Engineer: The site on this bacterial HEAT repeat domain-containing protein mixes greasy helical side chains with acids and bases. How does an antibody Fv cover the former while accommodating the charges?

The target is: MKQSKQPEGLISVLLDSTAEFGDRHDAAMDLAAYDEPAAEQALLRIALDMSSDGELADEAGHSLWETWRRKGRHDADLVARMHPEARKFFEKPSLS

The starting Fv is: VH: QVQLQQSGDDLVKPGASVKLSCKASGYTFTDYYMDWIKQRPGQGLEWIGRIDPDNDFKYYNEIFKGKATLTVDISSSTAYIQLSSLSSEDSAVYFCARADRSSDALDYWGQGTSVTVSS VL: DIQMTQSPASLSASVGETVTITCRTSGDFVLDAAWYQQKQGKSPQLLVYNIKNLADGVPSRFSGSGSVTQYTLKISSLQPEDFGNYYCQHNELLILTFGGGTKVEIK

Here is the predicted structure of the unmutated complex.
Amino acid sequence: MKQSKQPEGLISVLLDSTAEFGDRHDAAMDLAAYDEPAAEQALLRIALDMSSDGELADEAGHSLWETWRRKGRHDADLVARMHPEARKFFEKPSLS
Amino acid sequence: QVQLQQSGDDLVKPGASVKLSCKASGYTFTDYYMDWIKQRPGQGLEWIGRIDPDNDFKYYNEIFKGKATLTVDISSSTAYIQLSSLSSEDSAVYFCARADRSSDALDYWGQGTSVTVSS
Amino acid sequence: DIQMTQSPASLSASVGETVTITCRTSGDFVLDAAWYQQKQGKSPQLLVYNIKNLADGVPSRFSGSGSVTQYTLKISSLQPEDFGNYYCQHNELLILTFGGGTKVEIK
Repeated sequence: MKQSKQPEGLISVLLDSTAEFGDRHDAAMDLAAYDEPAAEQALLRIALDMSSDGELADEAGHSLWETWRRKGRHDADLVARMHPEARKFFEKPSLS
Repeated sequence: QVQLQQSGDDLVKPGASVKLSCKASGYTFTDYYMDWIKQRPGQGLEWIGRIDPDNDFKYYNEIFKGKATLTVDISSSTAYIQLSSLSSEDSAVYFCARADRSSDALDYWGQGTSVTVSS
Repeated sequence: DIQMTQSPASLSASVGETVTITCRTSGDFVLDAAWYQQKQGKSPQLLVYNIKNLADGVPSRFSGSGSVTQYTLKISSLQPEDFGNYYCQHNELLILTFGGGTKVEIK
């Protein structure tokens, strides 16, 4: 069942530093359902911003990880630049 | 097979408005964005804006706000651009192009409509 | 504003040569980039999307690559039908930007 889609509104809320934290957090979570590059970029902007709130970076990182897994995207250079709370979703466990 | 058929070329007077059409076929119209692109003679490509036919959401390049208005008619699978207050700088070929939602790639283009604003 | 710097603005090459066209964004990153070919008097046609994926029907002599802020289109073994204009494209959120174009001419 496809959700009603409006990634533009969620993007606007997520990137508005004056919006309520709960709304921004919900927007980061909900953006995981979108394949649009703009949704992915909004999540990545939060994930790459070292000054992001840790809980927000965590949710953006988790949503971004779900999106990249679904789209088959891999980008070690961008992962290396992420906020630690976002980057943790992309770090592989040691096998050796 | 995907096809975007644009309306015929127009010769218009300064200060007038023109409305161009782009009729889509061969795919589900609401599954893709529709973008509009301007190309002046001998110049490059200039993105005008985008409309989402599924929810009527619109995005404009800032320099075209007030100049261009994007609309769709879902029942006829047709996208429109209206250009207002025409001047010689608006003389160009205008393309519609379908944008893929997951890549923003413009994978199918209309044939273009030439608008000439008479002096 | 995000700017796209496409280089070179023009180049001349012989049939059989390999050419490379580069786009660089002033933004922080590029997730998706596309390349278009436009022949004289025609509509642009998609060549490459998502940086390196060939659009349907595009010959394998075309390839895309790049990361972060720079990406390239390579044409190996240039053919007569490859002469024309090439444009890169990327988006910053909901705004699309085209590069200035590269004219590829026969030497």

Analyst: Both the structures and the binding changes here are computed by a model, not measured. H: and L: mark the binder's heavy and light chains, and target residues have no prefix. Numbering is sequential along each chain. Each mutant is compared with the incumbent, the best design so far.

Engineer: H:Y33 in CDR-H1 rests against E36. Judge H:Y33S: does binding drop?

Analyst: No, predicted binding holds steady. Serine makes no lasting target contact, so the ring's contact with E36 seems dispensable. The starting design remains the incumbent.

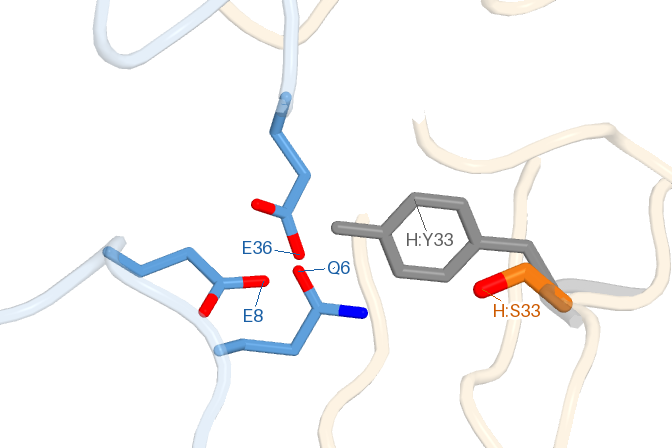
H:Y33S, with the old side chain gray, the new one orange, and target residues Q6, E8 and E36 blue. Each close-up shows one of several predicted models, with close polar atoms joined by dashes; a bond that most other predictions lack is treated as absent in the text.

Engineer: H:D104 in CDR-H3 lies against P37. I only have budget for mutants that improve binding. Does H:D104M qualify?

Analyst: It doesn't; predicted binding goes down. Methionine still meets P37, but the backbone hydrogen bonds linking H:S102 to K71 and L:L31 to R73 disappear. Aspartate may help position the surrounding loops, and it stays.

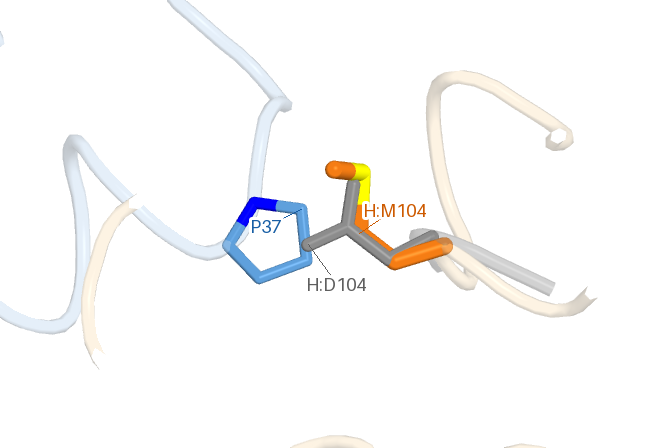
H:D104M beside target residue P37.

Engineer: L:D32 in CDR-L1 touches P37, forms a salt bridge with R73 and sits near the like-charged E40. L:D32Y: keep or toss?

Analyst: Keep; modelled binding improves, making this the incumbent. Tyrosine contacts P37 and E40 and hydrogen-bonds to E40, K71 and R73. Either those bonds or relief from repulsion by E40 could outweigh the lost salt bridge.

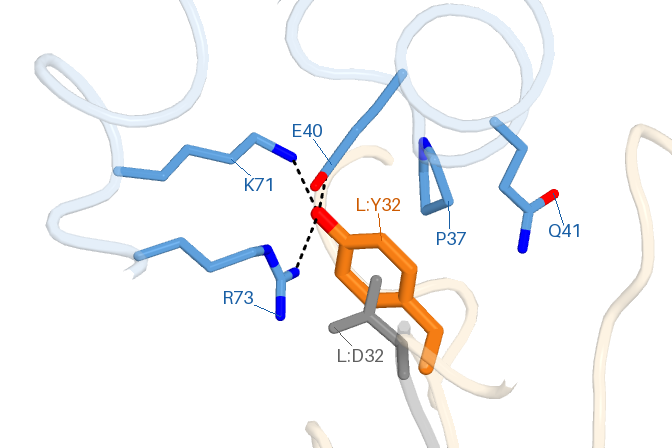
L:D32Y among target residues P37, E40, K71 and R73.

Engineer: L:L94 in CDR-L3 contacts E8 and A38. Does L:L94Y make the association less stable?

Analyst: No, it is predicted to become more stable. Tyrosine keeps those contacts, reaches I11 and hydrogen-bonds to E36. Elsewhere, H:F57 and H:Y59 engage K5, and L:S67 bonds to D75. A ring with a polar tip plausibly suits this partly greasy, partly acidic patch. The incumbent now carries both tyrosines.

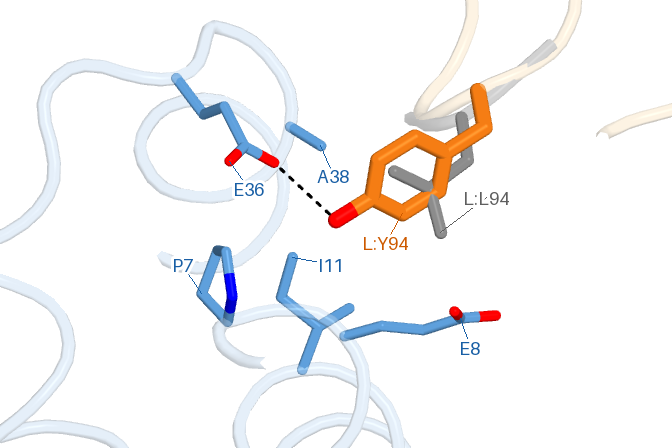
L:L94Y with target residues E8, I11, E36 and A38.

Engineer: Does L:Y94R, replacing that ring against E8, I11 and A38 and its bond to E36, tend to improve or spoil binding?

Analyst: It is expected to spoil it. Arginine forms a salt bridge with E8 but gives up I11, A38 and E36. The charge pair apparently cannot repay those losses, so tyrosine stays.

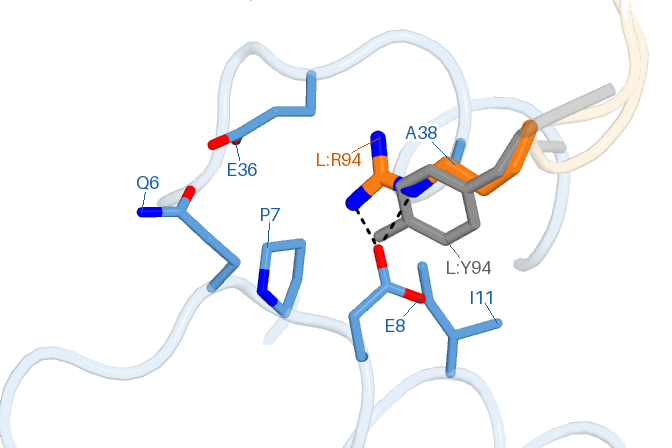
L:Y94R with target residues E8, I11, E36 and A38.

Engineer: H:S103 in CDR-H3 only grazes P37. Is H:S103T harmful or helpful?

Analyst: Neither, by the prediction. Threonine also just brushes P37, so its extra methyl probably finds little to cover. Elsewhere, L:N50 gains a hydrogen bond to R73 while H:F57 leaves E8. The incumbent stands.

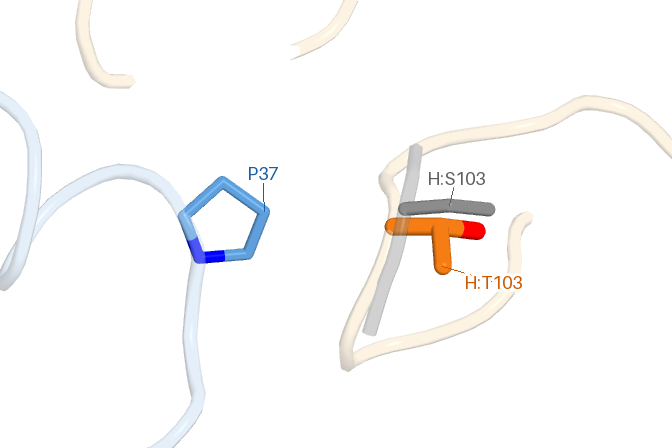
H:S103T near target residue P37.

Engineer: Back to L:Y94, which spans E8, I11, A38 and E36. Judge L:Y94V: does binding drop?

Analyst: Yes, computed binding drops. Valine retains only E8 and is probably too short to span the patch. Tyrosine stays, having outdone leucine, arginine and valine, which suggests that neither greasiness nor length alone suffices.

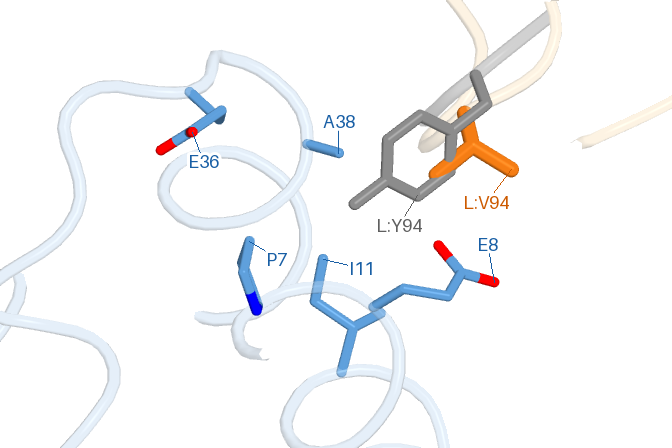
L:Y94V with target residues E8, I11, E36 and A38.

Engineer: H:S103D puts an acid where serine skims P37. Does it earn a place in my budget?

Analyst: It doesn't; predicted binding is flat. Aspartate hardly reaches P37 either. H:Y33 gains a hydrogen bond to E36 while L:S67 loses its bond to D75, perhaps an even trade. Serine stays.

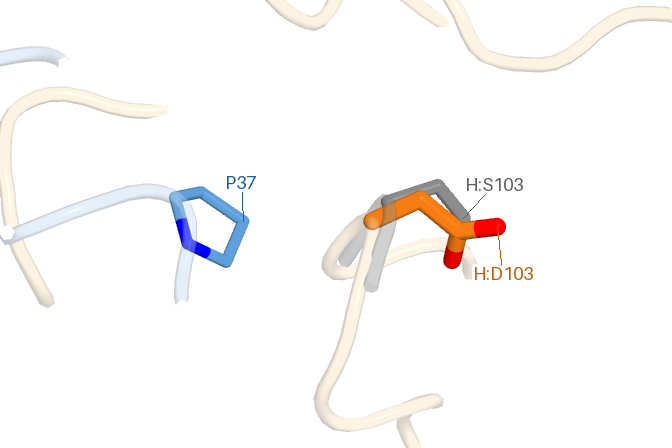
H:S103D near target residue P37.

Engineer: L:Y32 sits against P37 and E40 and hydrogen-bonds to E40, K71 and R73. L:Y32S: keep or toss?

Analyst: Either; modelled binding is about the same, so the incumbent keeps tyrosine. Serine touches only P37, while H:S102 regains its backbone bond to K71. Since tyrosine's hydrogen bonds can go at little cost, the earlier gain more likely comes from removing the acid beside E40.

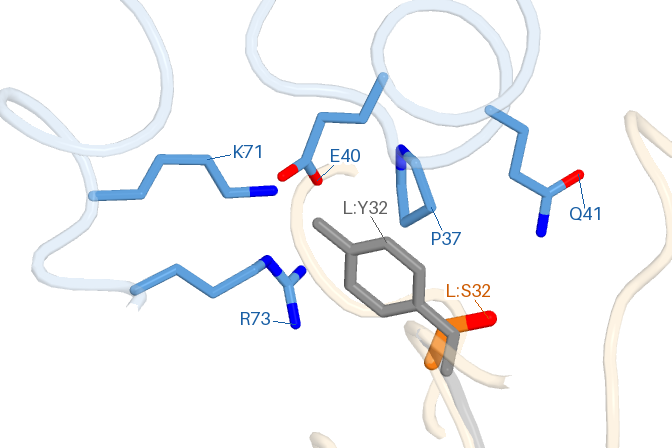
L:Y32S among target residues P37, E40, K71 and R73.

Engineer: L:F29 in CDR-L1 lies along a target helix, on Q41, L44, R45 and L48. Does L:F29W destabilize the association?

Analyst: Yes, the computed association is less stable. Tryptophan keeps L44 and L48 and reaches L78, but leaves Q41 and R45. The larger ring seems to sit differently on the helix, so phenylalanine stays.

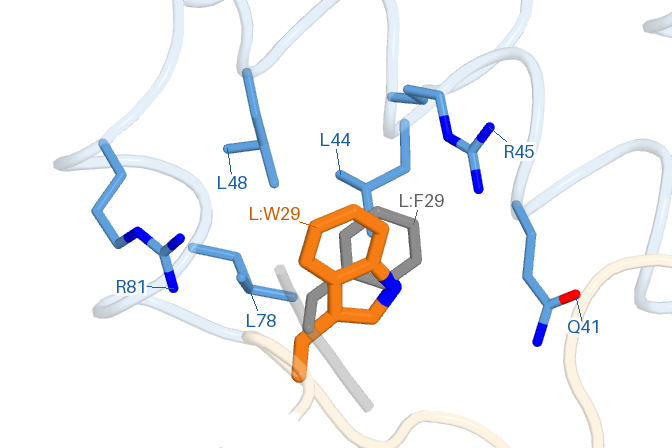
L:F29W with target residues Q41, L44, R45, L48 and L78.

Engineer: L:L93 in CDR-L3 contacts L15, A38 and R45, with a backbone hydrogen bond to Q41. Would L:L93Q improve binding or spoil it?

Analyst: It seems to do neither in the model. Glutamine only skims I11, A38, Q41 and A42, while L:D28 gains a salt bridge with R45. That may compensate, though the contacts don't clearly explain the tolerance. Leucine stays.

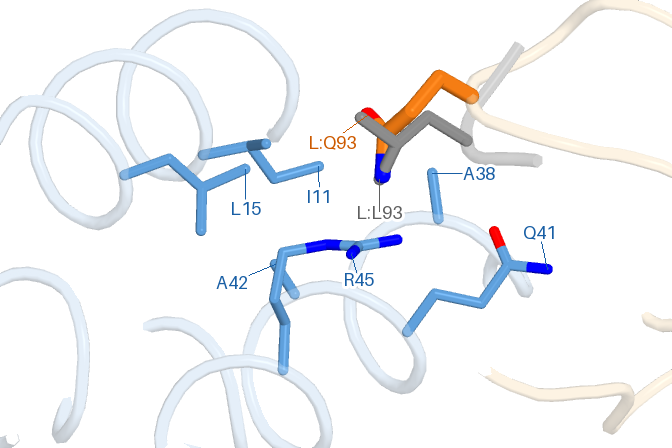
L:L93Q with target residues I11, L15, A38, Q41, A42 and R45.

Engineer: L:L31 in CDR-L1 nestles against E40, L44 and R73, with a backbone hydrogen bond to R73. Is L:L31W harmful or helpful?

Analyst: Harmful, the prediction says. Tryptophan keeps touching E40 and R73 and adds W68, D75 and L78, but loses L44 and the backbone bond. L:F29 also leaves R45, and H:F57 and H:Y59 leave K5. The bulk probably shifts the binder, so leucine stays.

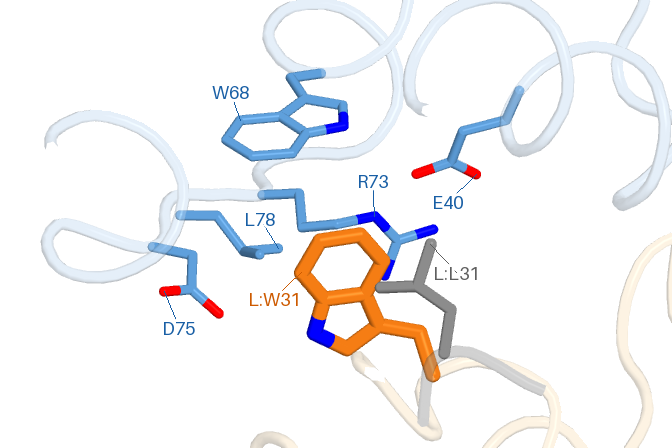
L:L31W, with the old binder laid onto the new pose, among target residues E40, W68, R73, D75 and L78.

Engineer: H:S103Y swaps the serine that brushes P37 for a large ring. Does binding drop?

Analyst: No, it is predicted to hold steady. Even tyrosine merely grazes P37 and K71, although H:S102 and L:N50 gain hydrogen bonds to K71 and R73, respectively. This position appears too peripheral to matter much, and the incumbent is unchanged.

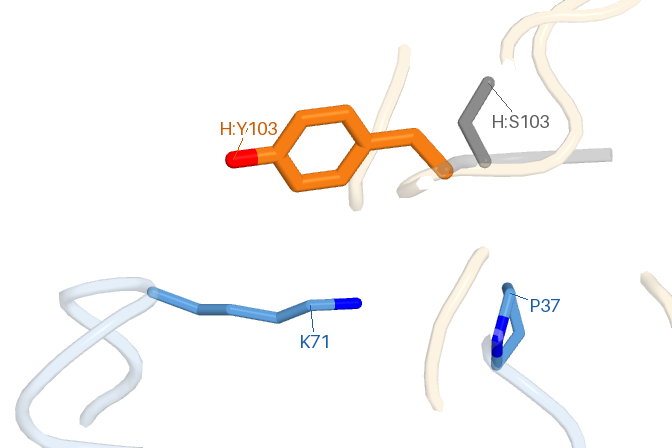
H:S103Y near target residues P37 and K71.

Engineer: L:N91 in CDR-L3 makes a backbone hydrogen bond to Q41. Does L:N91Q qualify for my budget?

Analyst: It doesn't; computed binding goes down. The backbone bond survives, but H:F57 and H:Y59 lose K5, while L:D28 and L:S67 gain bonds to R81 and D77. The extra methylene may nudge the whole Fv into a poorer fit. Asparagine stays.

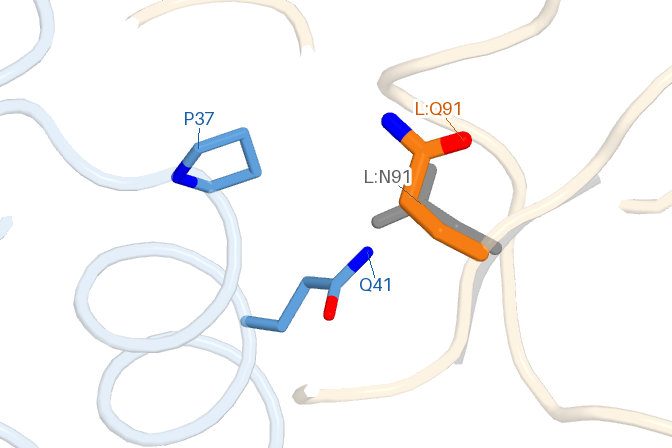
L:N91Q beside target residues P37 and Q41.

Engineer: L:N91D changes that same asparagine, backbone-bonded to Q41, into an acid. Keep or toss?

Analyst: Either; predicted binding is essentially unaffected. Aspartate keeps the backbone bond and adds another hydrogen bond to Q41, to no evident benefit. It matches asparagine in size, so length seems to matter more here than charge. The incumbent stands.

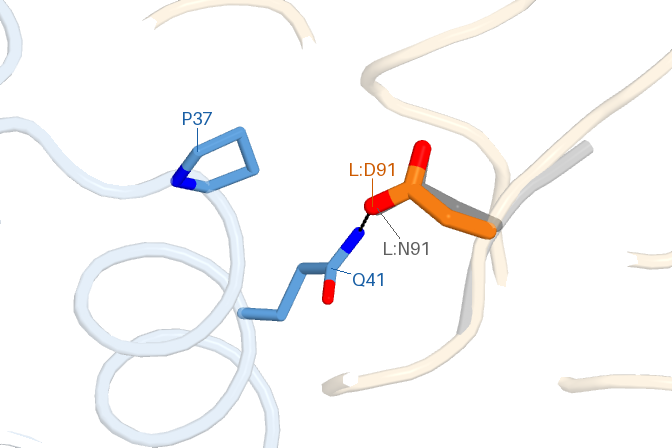
L:N91D beside target residues P37 and Q41.

Engineer: Which design is best overall?

Analyst: The one carrying L:D32Y and L:L94Y. It is predicted to bind better than the start, with moderate confidence in its modelled interface.

Its sequence is: VH: QVQLQQSGDDLVKPGASVKLSCKASGYTFTDYYMDWIKQRPGQGLEWIGRIDPDNDFKYYNEIFKGKATLTVDISSSTAYIQLSSLSSEDSAVYFCARADRSSDALDYWGQGTSVTVSS VL: DIQMTQSPASLSASVGETVTITCRTSGDFVLYAAWYQQKQGKSPQLLVYNIKNLADGVPSRFSGSGSVTQYTLKISSLQPEDFGNYYCQHNELYILTFGGGTKVEIK

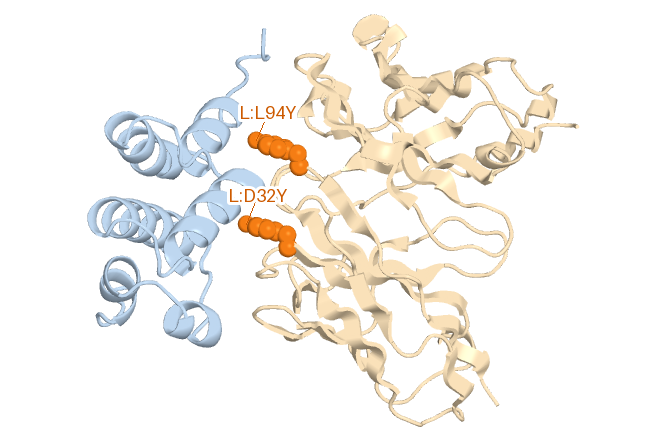
The final complex, with the target pale blue, the binder pale orange, and the side chains from L:D32Y and L:L94Y as orange spheres.

Engineer: What does this target want from a binder?

Analyst: The predictions favor an interface carried mainly by CDR-L1 and CDR-L3. They favor tyrosine at L:94, reaching I11 and A38 while bonding to E36, and an uncharged residue at L:32 beside E40, where tyrosine and serine both serve. Around L44, they prefer the hydrophobic L:F29 and L:L31 at their present sizes. L:91 does best with a short side chain, asparagine or aspartate, and H:104 with aspartate over methionine. H:33, H:103 and L:93 tolerate the mutations tried, without gain.

They argue against an acid at L:32, arginine or valine at L:94, glutamine at L:91, and tryptophan at L:29 or L:31, where added bulk appears to cost the existing fit.